# Minibinder mutations against a putative GNAT family acetyltransferase from Kribbella

An arginine on a strand of the target, a putative GNAT family acetyltransferase from Kribbella, marks the site considered here. The same surface holds a second arginine, histidines, and a nonpolar stretch running from the strands into the neighboring helices. Every structure and outcome described here is a computational prediction, with no measurement behind it.

Target sequence: MDNDDVTVADAPEHHRYEARDASGALMGIATYRRTSDHITFLHTETMPEFQGRGVAGKVARQSLEDARAAGIKVRPACPYYIQYFEKHPEYADLLEGVAS

Starting binder sequence: SKRKEVIRKFKEELREILEELKEESPEIKDFIDEYRDDLEELKDDFAKTIADFLEKENEELAEEHKRIYKKSLRDYVRFMAKKEERKRREALQ

Co-folded model of the target and the binder:
């Protein structure tokens, strides 16, 4: 069985998104603080043994798709998310403070 | 209250980190001085999250996140100071 699948899930009790492999091992996180109208991404981390596999990108994509579905704005307060928005302008409408 | 004291104490720790960072370079000092309000809001977000963990008796998570957020603040400030300085240089073209 291939164990390199990545499952990304919101863990609101820990104030973070979590990426896990098929065995349940934690591969990476994106910590946040959410209010009713926006989510601020405060820290991104990929565990050393899982670096180089695109884990942070998978977490960012899922978290931004969730924000779009929930109709909330995003504040990127960590370098990874700031750069992610620069590389992925299709998400620019999610940025807090962007006028409609 | 206990929540307010947790927030105050951790924000003071973060303020001390900002003072240390100002000594690294003029562009970091300029960034911290110019973006004081934005950084205050970020310190609020970090500290309130720590307080939320402690209110739920998640002391281990609170301590882990204190370590993470101190590192995150340093990384954010260093990254943004360089990014803002690069933007200023490009605007002069």
């Amino acid at each position: 069985m291939d164990n390199d699948d990545v499952t990304v899930a919101d863990a609101p009790e820990h104030h973070r998104y979590e990426a896990r492999d098929a065995s349940g091992a934690l591969m990476g996180i994106a910590t946040y603080r959410r209010t009713s109208d926006h989510i601020t991404f405060l820290h991104t981390e990929t565990m050393p043994e899982f670096q180089g596999r695109g884990v942070a990108g998978k977490v960012a994509r899922q978290s931004l798709e969730d924000a779009r579905a929930a109709g909330i704005k995003v504040r990127p307060a960590c370098p990874y998310y700031i750069q992610y928005f620069e590389k992925h302008p299709e998400y620019a409408d999610l940025l807090e403070g962007v006028a409609s | 209250s206990k929540r307010k004291e947790v927030i105050r104490k951790f924000k003071e720790e973060l303020r001390e980190i900002l003072e240390e960072l100002k000594e690294e370079s003029p562009e970091i000092k300029d960034f911290i001085d110019e973006y004081r309000d934005d950084l205050e809001e970020l310190k609020d977000d970090f500290a309130k999250t720590i307080a939320d963990f402690l209110e739920k008796e998640n002391e281990e998570l609170a301590e882990e996140h204190k370590r993470i957020y101190k590192k995150s603040l340093r990384d954010y400030v260093r990254f943004m100071a360089k990014k803002e300085e690069r933007k200023r240089r490009e605007a002069l073209q």

The binder has 93 residues in three helices. At the start, acidic side chains on helix 2 face target Arg33 and Arg75, while aromatic ones on helix 3 lie against target Leu42, Ala77 and Ile82. Mutations are always in the binder, and each design is made from, and compared with, the best design so far.

1. Ile7 to Val in helix 1 comes with Val77 to Ile in helix 3. Neither original residue has a steady contact with the target. The design is inferior by the score and is dropped. The binder can no longer be placed on the target with confidence. The contacts do not explain this, although altered packing between the binder's helices is one possibility.

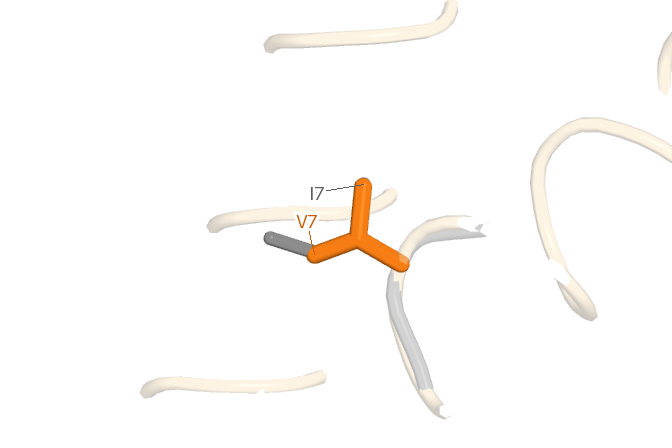
Ile7 to Val, overlaid on the earlier pose, with the old side chain gray and the new one orange; target residues, blue in close-ups, are too distant to appear. In every panel, a dashed line is a polar contact in that particular model; some don't hold up in repeat predictions, and the text doesn't count them.

2. Phe46 to Val is paired with Lys83 to Trp. Phe46, in helix 2, rests against target Leu42, while Lys83, in helix 3, contacts target Ile82 and forms a salt bridge with Glu86. Predicted binding is essentially unchanged, and neither mutation is kept. The binder takes a different pose, with Trp83 against target Pro89 and Ala92, and Val46 only grazing target Leu42 and Ala77. The new packing may offset what is lost.

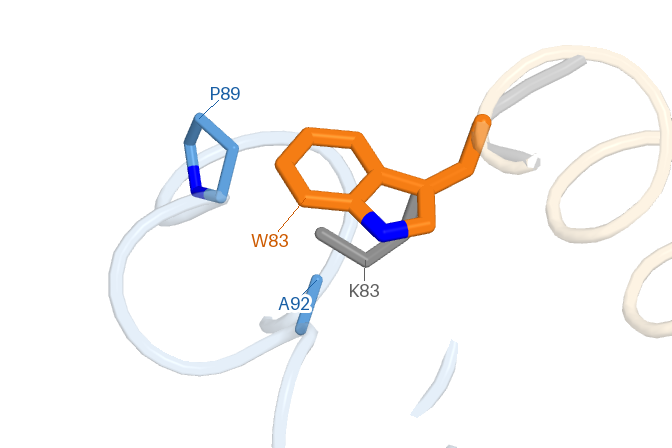
Lys83 to Trp with target Pro89 and Ala92, the old binder overlaid on the new pose.

3. Glu41 to Gln and Phe53 to Ser both fall in helix 2. Glu41 forms a salt bridge with target Arg75, and Phe53 lies against target His14 and His15. The design scores about the same, so the starting sequence stays. In a shifted pose, Gln41 only brushes Arg75 and Ser53 has no steady partner. Binder Asp38 now bridges to Arg75, which may compensate for the missing charge.

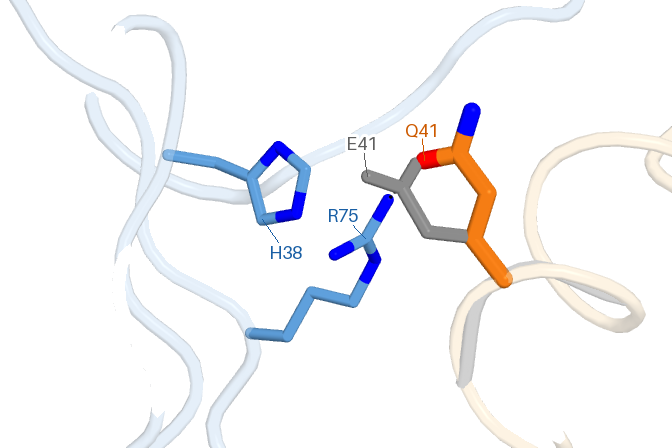
Glu41 to Gln with target His38 and Arg75, the old binder overlaid on the new pose.

4. Asp45 to Glu and Phe53 to Trp enlarge two side chains on helix 2. Asp45 lies against target Arg33 and pairs with Arg75, and Phe53 meets target His14 and His15. The calculation disfavors the design, and it is set aside. No reliable pose emerges. Extra bulk may disturb the fit, but either mutation could be responsible.

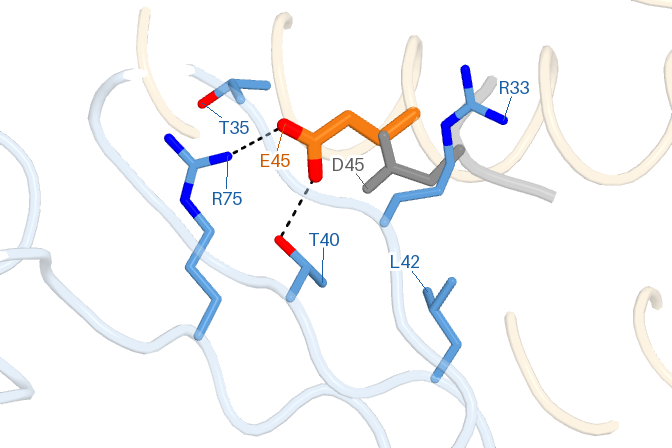
Asp45 to Glu with target Arg33, Thr35, Thr40, Leu42 and Arg75.

5. Asp45 to Asn removes the charge between the two target arginines, and Tyr69 to Leu replaces a helix 3 ring that contacts target Thr31 and Leu42. Predicted binding is reduced, and the pair is discarded. The binder's position on the target becomes uncertain. Losing the salt bridge, the broad aromatic surface, or both could account for this.

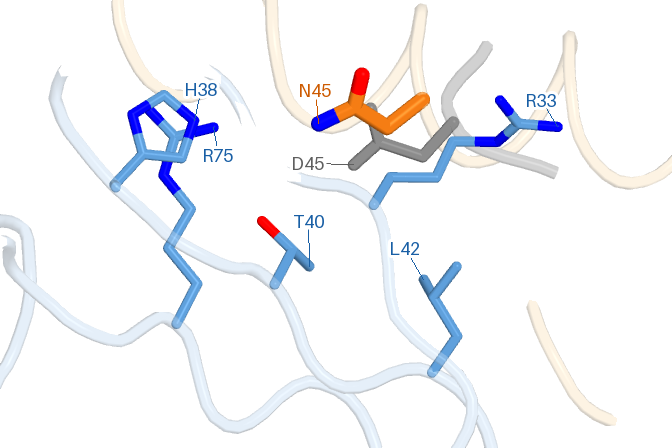
Asp45 to Asn with target Arg33, His38, Thr40, Leu42 and Arg75.

6. Tyr69 to Pro accompanies Ser72 to Lys in helix 3. Tyr69 sits against target Thr31 and Leu42, and Ser72 hydrogen-bonds to target His43. The modelled interaction gets weaker, so the starting design remains. In a different pose, Pro69 has no steady contact, while Lys72 bonds to the backbone of target Leu42 and lies along Cys78 and Pro79. Proline removes the ring and tends to break helices, making it a plausible cause, though its effect is not isolated.

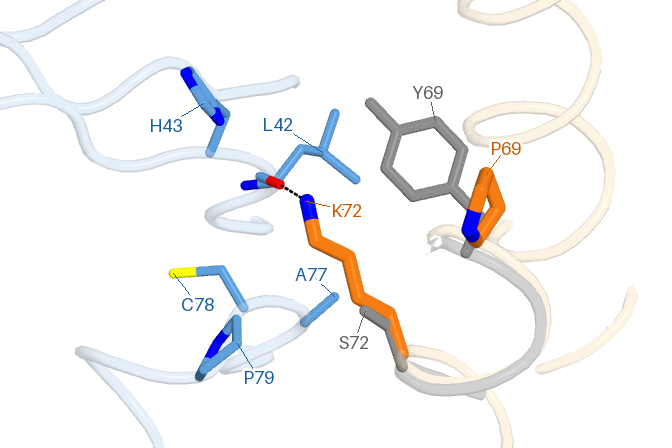
Ser72 to Lys and Tyr69 to Pro with target Leu42, His43, Ala77, Cys78 and Pro79, the old binder overlaid on the new pose.

7. Thr49 to Val swaps a hydroxyl for a methyl group in helix 2. Thr49 contacts target His15 and hydrogen-bonds to target Arg33. Predicted binding is improved, and this becomes the best design so far. Val49 only skims target Leu42, but the pose shifts. Binder Glu41 gains a hydrogen bond to target His38, binder Phe46 reaches target Ala77, and binder Asp37 makes a backbone hydrogen bond with target Ser100. Binder Phe53 and Ile68 lose their packing against target histidines. The benefit probably comes from this reseating more than from valine's own contact.

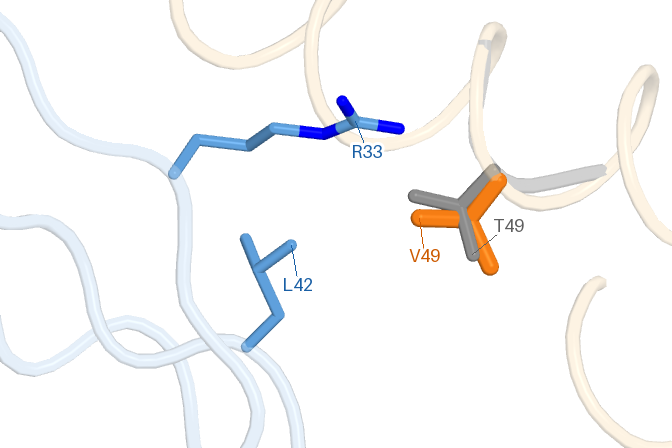
Thr49 to Val with target Arg33 and Leu42, the old binder overlaid on the new pose.

8. Ile68 to Leu and Lys83 to Gln are both in helix 3. In the current pose, Ile68 lightly touches target His43 and Lys83 rests on target Leu95. The design is superior by the score, and both mutations are carried forward. The new residues keep the same partners, so the contacts do not explain the gain, and neither mutation can be credited alone.

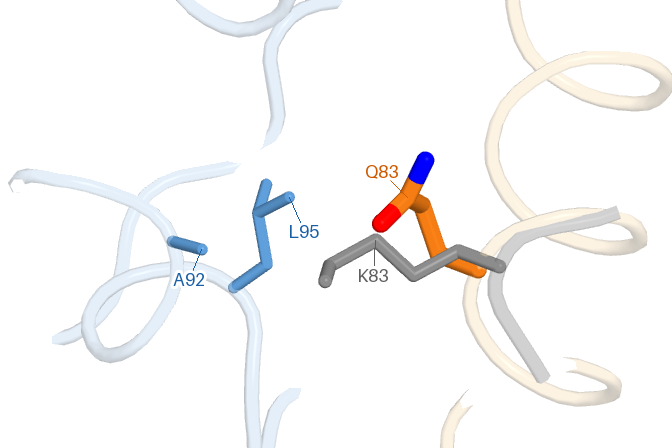
Lys83 to Gln with target Ala92 and Leu95.

9. Glu41 to Gln is now made alone. Here Glu41 has both the salt bridge to target Arg75 and the hydrogen bond to target His38. Predicted binding is greatly reduced, and glutamate stays. Gln41 makes only glancing contact with target Thr35, His38 and Arg75. Because the two side chains are similar in size, the lost negative charge is the likely cause. Design 3 tolerates this mutation, but from another pose, with a second mutation and a newly gained salt bridge.

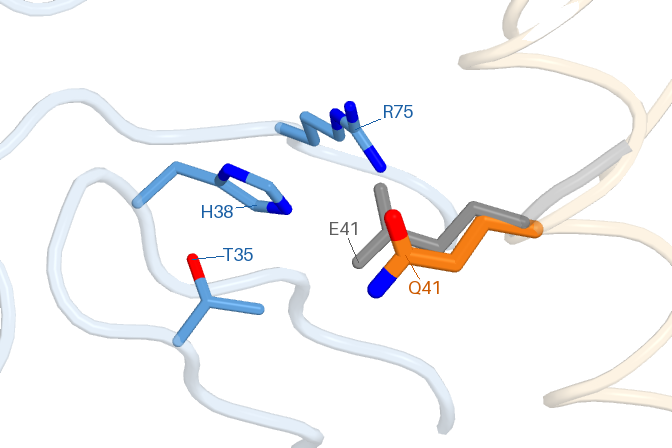
Glu41 to Gln with target Thr35, His38 and Arg75.

10. Tyr35 to Phe is combined with Glu41 to Asp in helix 2. Tyr35 contacts target Ala99, and Glu41 engages target His38 and Arg75. The design is inferior by the score and is not kept. Phe35 lies against target Gly97, and Asp41 keeps the salt bridge without the hydrogen bond. Binder Tyr76 also loses its packing against target Ala77. The shorter acid may fit less well, though this design cannot separate the two mutations.

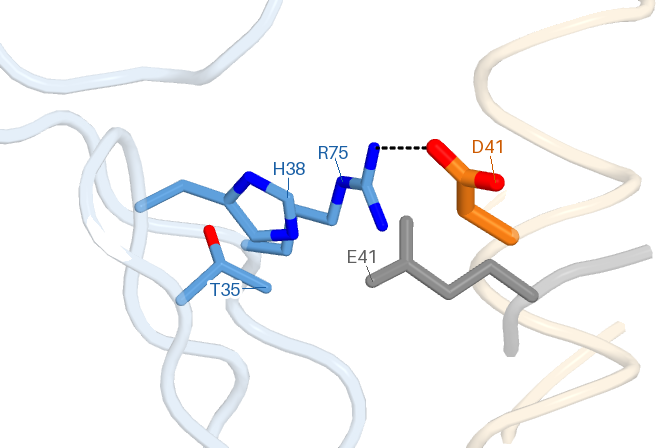
Glu41 to Asp with target Thr35, His38 and Arg75.

11. Asp37 to His changes a helix 2 residue that has no steady target contact in the best design so far. The calculation shows no clear preference, and aspartate is retained. His37 also finds no lasting partner. Elsewhere, contacts appear with target Leu95 and Val98, and one with Ala99 disappears. The charge at position 37 seems to matter little.

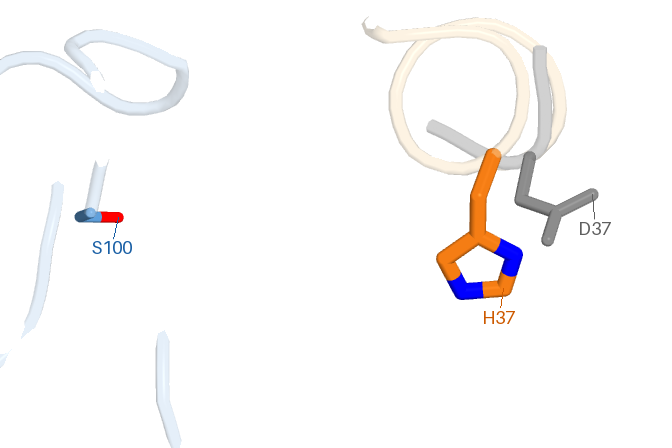
Asp37 to His with target Ser100.

12. Glu41 to Asp, on its own, shortens the side chain that reaches target His38 and Arg75. The modelled interaction gets weaker, and the mutation is dropped. As in design 10, the salt bridge survives, while the His38 bond and binder Tyr76's packing against target Ala77 are lost. The penalty is smaller than for glutamine in design 9, suggesting that charge matters most in this pose and that glutamate's extra reach also helps.

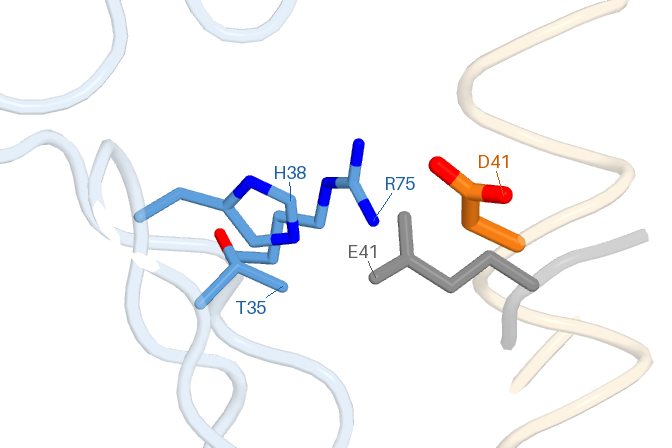
Glu41 to Asp with target Thr35, His38 and Arg75.

13. Lys48 to Glu reverses a charge in helix 2, where the lysine just brushes target Arg33. The calculation favors the change, giving a new best design so far. Glu48 has the same slight contact and forms no salt bridge. Longer-range electrostatics is a likely explanation, since a positive charge near the arginine is now a negative one.

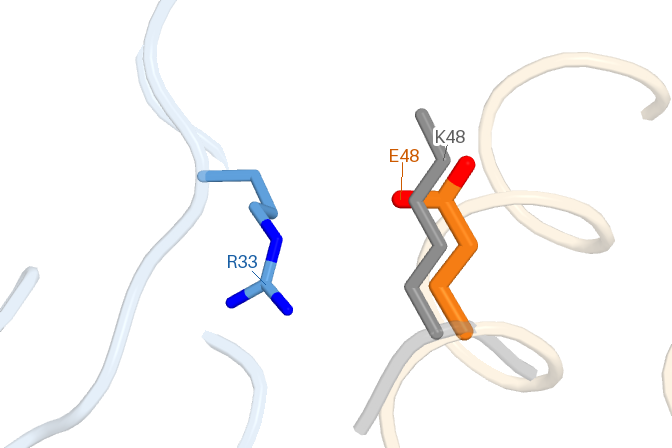
Lys48 to Glu with target Arg33.

14. Glu16 to Gly in helix 1 comes with Phe46 to Met in helix 2. Glu16 has no steady target contact, while Phe46 sits against target Leu42 and Ala77. The modelled interaction gets stronger, and both mutations are kept. Gly16 has no partner either, and Met46 touches the same two residues more lightly. These contacts offer no clear reason for the gain, which could come from either mutation.

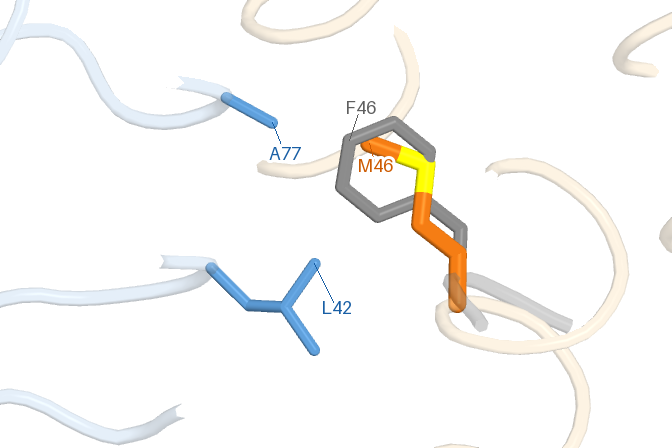
Phe46 to Met with target Leu42 and Ala77.

15. Glu63 to Arg and Gln83 to Lys make helix 3 more positive. Glu63 has no regular partner on the target, and Gln83 rests on target Leu95. Predicted binding is about the same, and neither is adopted. The pose shifts, with salt bridges from binder Lys83 to target Glu86 and from binder Asp45 to target Arg33. Meanwhile binder Asp38 leaves target Arg75, and binder Glu41 loses its bond to target His38. The gains and losses may cancel.

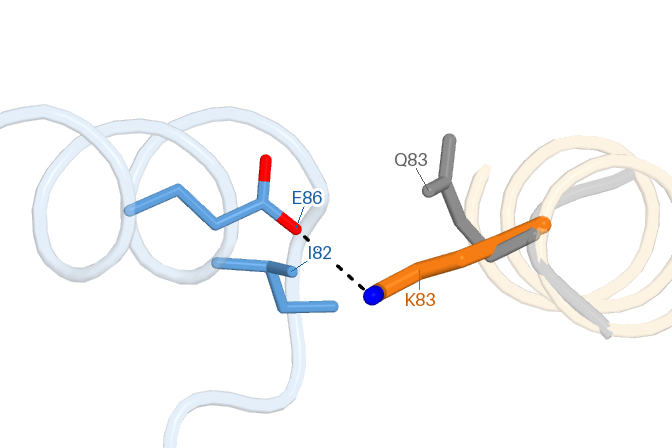
Gln83 to Lys with target Ile82 and Glu86, the old binder overlaid on the new pose.

16. Glu41 to Leu is paired with Lys87 to His. Glu41 holds target His38 and Arg75, whereas Lys87, in helix 3, has no steady contact. The design is far inferior by the score and is discarded. Neither new residue engages the target, and target Arg33 exchanges its salt bridge with binder Asp52 for one with Asp45. Given design 9, losing the acid at position 41 is the probable cause, though His87 is not tested alone.

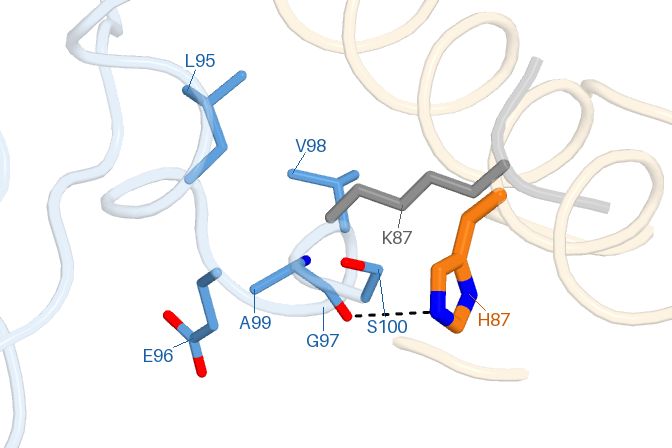
Lys87 to His with target residues Leu95 through Ser100.

17. Tyr35 to Ala removes a helix 2 ring that at this stage has no steady target contact. Predicted binding is reduced, so tyrosine stays. Ala35 grazes target Val98, binder Glu34 and Glu84 settle against that same residue, and binder Asp45 gains a salt bridge to target Arg75. These added contacts do not explain the decline. The ring may help support the binder's own fold.

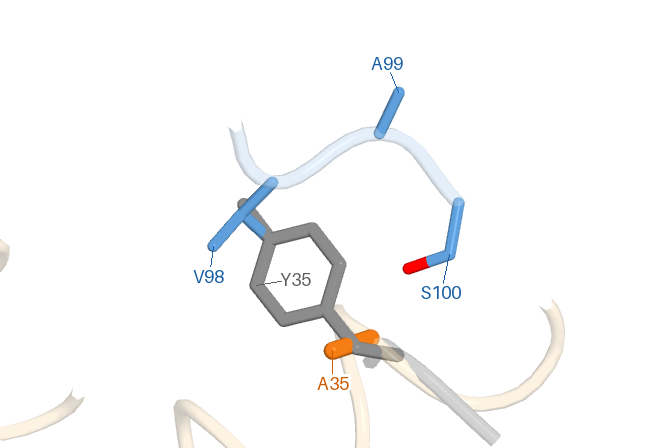
Tyr35 to Ala with target Val98, Ala99 and Ser100.

18. Asp38 to Glu lengthens a helix 2 acid that lies against target Arg75 and forms a salt bridge with it. The design is about level by the score, and aspartate is retained. Glu38 still contacts Arg75, but without the bridge, and comes near the like charge of target Glu96. Binder Glu41 loses its bond to target His38. As in design 15, these two lost interactions appear dispensable.

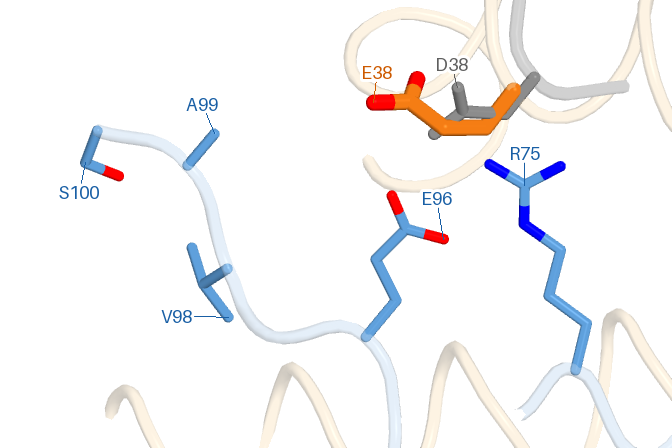
Asp38 to Glu with target Arg75, Glu96, Val98, Ala99 and Ser100.

The best design overall is design 14, which is far superior to the start by the score and has a confidently predicted interface. It carries Glu16 to Gly, Phe46 to Met, Lys48 to Glu, Thr49 to Val, Ile68 to Leu and Lys83 to Gln.

Final binder sequence: SKRKEVIRKFKEELRGILEELKEESPEIKDFIDEYRDDLEELKDDMAEVIADFLEKENEELAEEHKRLYKKSLRDYVRFMAKQEERKRREALQ

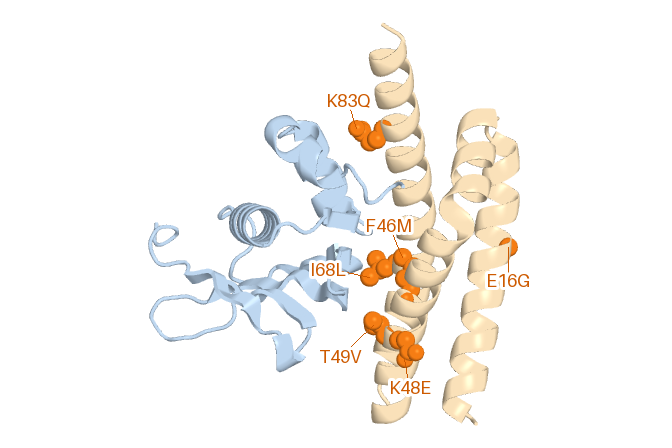
The whole final complex, with the target pale blue, the binder pale orange and the side chains that differ from the start as orange spheres.

Against this target, the predictions favor an acidic helix 2 facing the two arginines. The clearest preference is glutamate at binder position 41, with the charge and length to reach target Arg75 and His38. Binder Asp38 also pairs with Arg75, though glutamate is tolerated there. Near target Arg33 lie binder Asp45 and the salt-bridging Asp52, and glutamate is favored over lysine at 48. Valine is favored over threonine at 49, apparently through its effect on the pose.

Nonpolar packing completes the modelled interface. Binder Leu42 meets target Ala77, binder Tyr69 covers target Leu42, and binder Tyr76 lies along target Arg75, Pro76 and Ala77. Binder Phe79 sits among target Pro76, Ile82, Glu86 and Leu95, with binder Gln83 also on Leu95. This suggests keeping the aromatic face of helix 3, although positions 76 and 79 are never varied.

In this pose, the predictions most strongly disfavor a neutral residue at binder position 41, and also disfavor aspartate there and alanine at 35. Replacing Asp45 or Tyr69 is disfavored in every combination tried, though neither is changed alone. Even conservative mutations without target contacts can reduce predicted binding, so the binder's own packing deserves care too.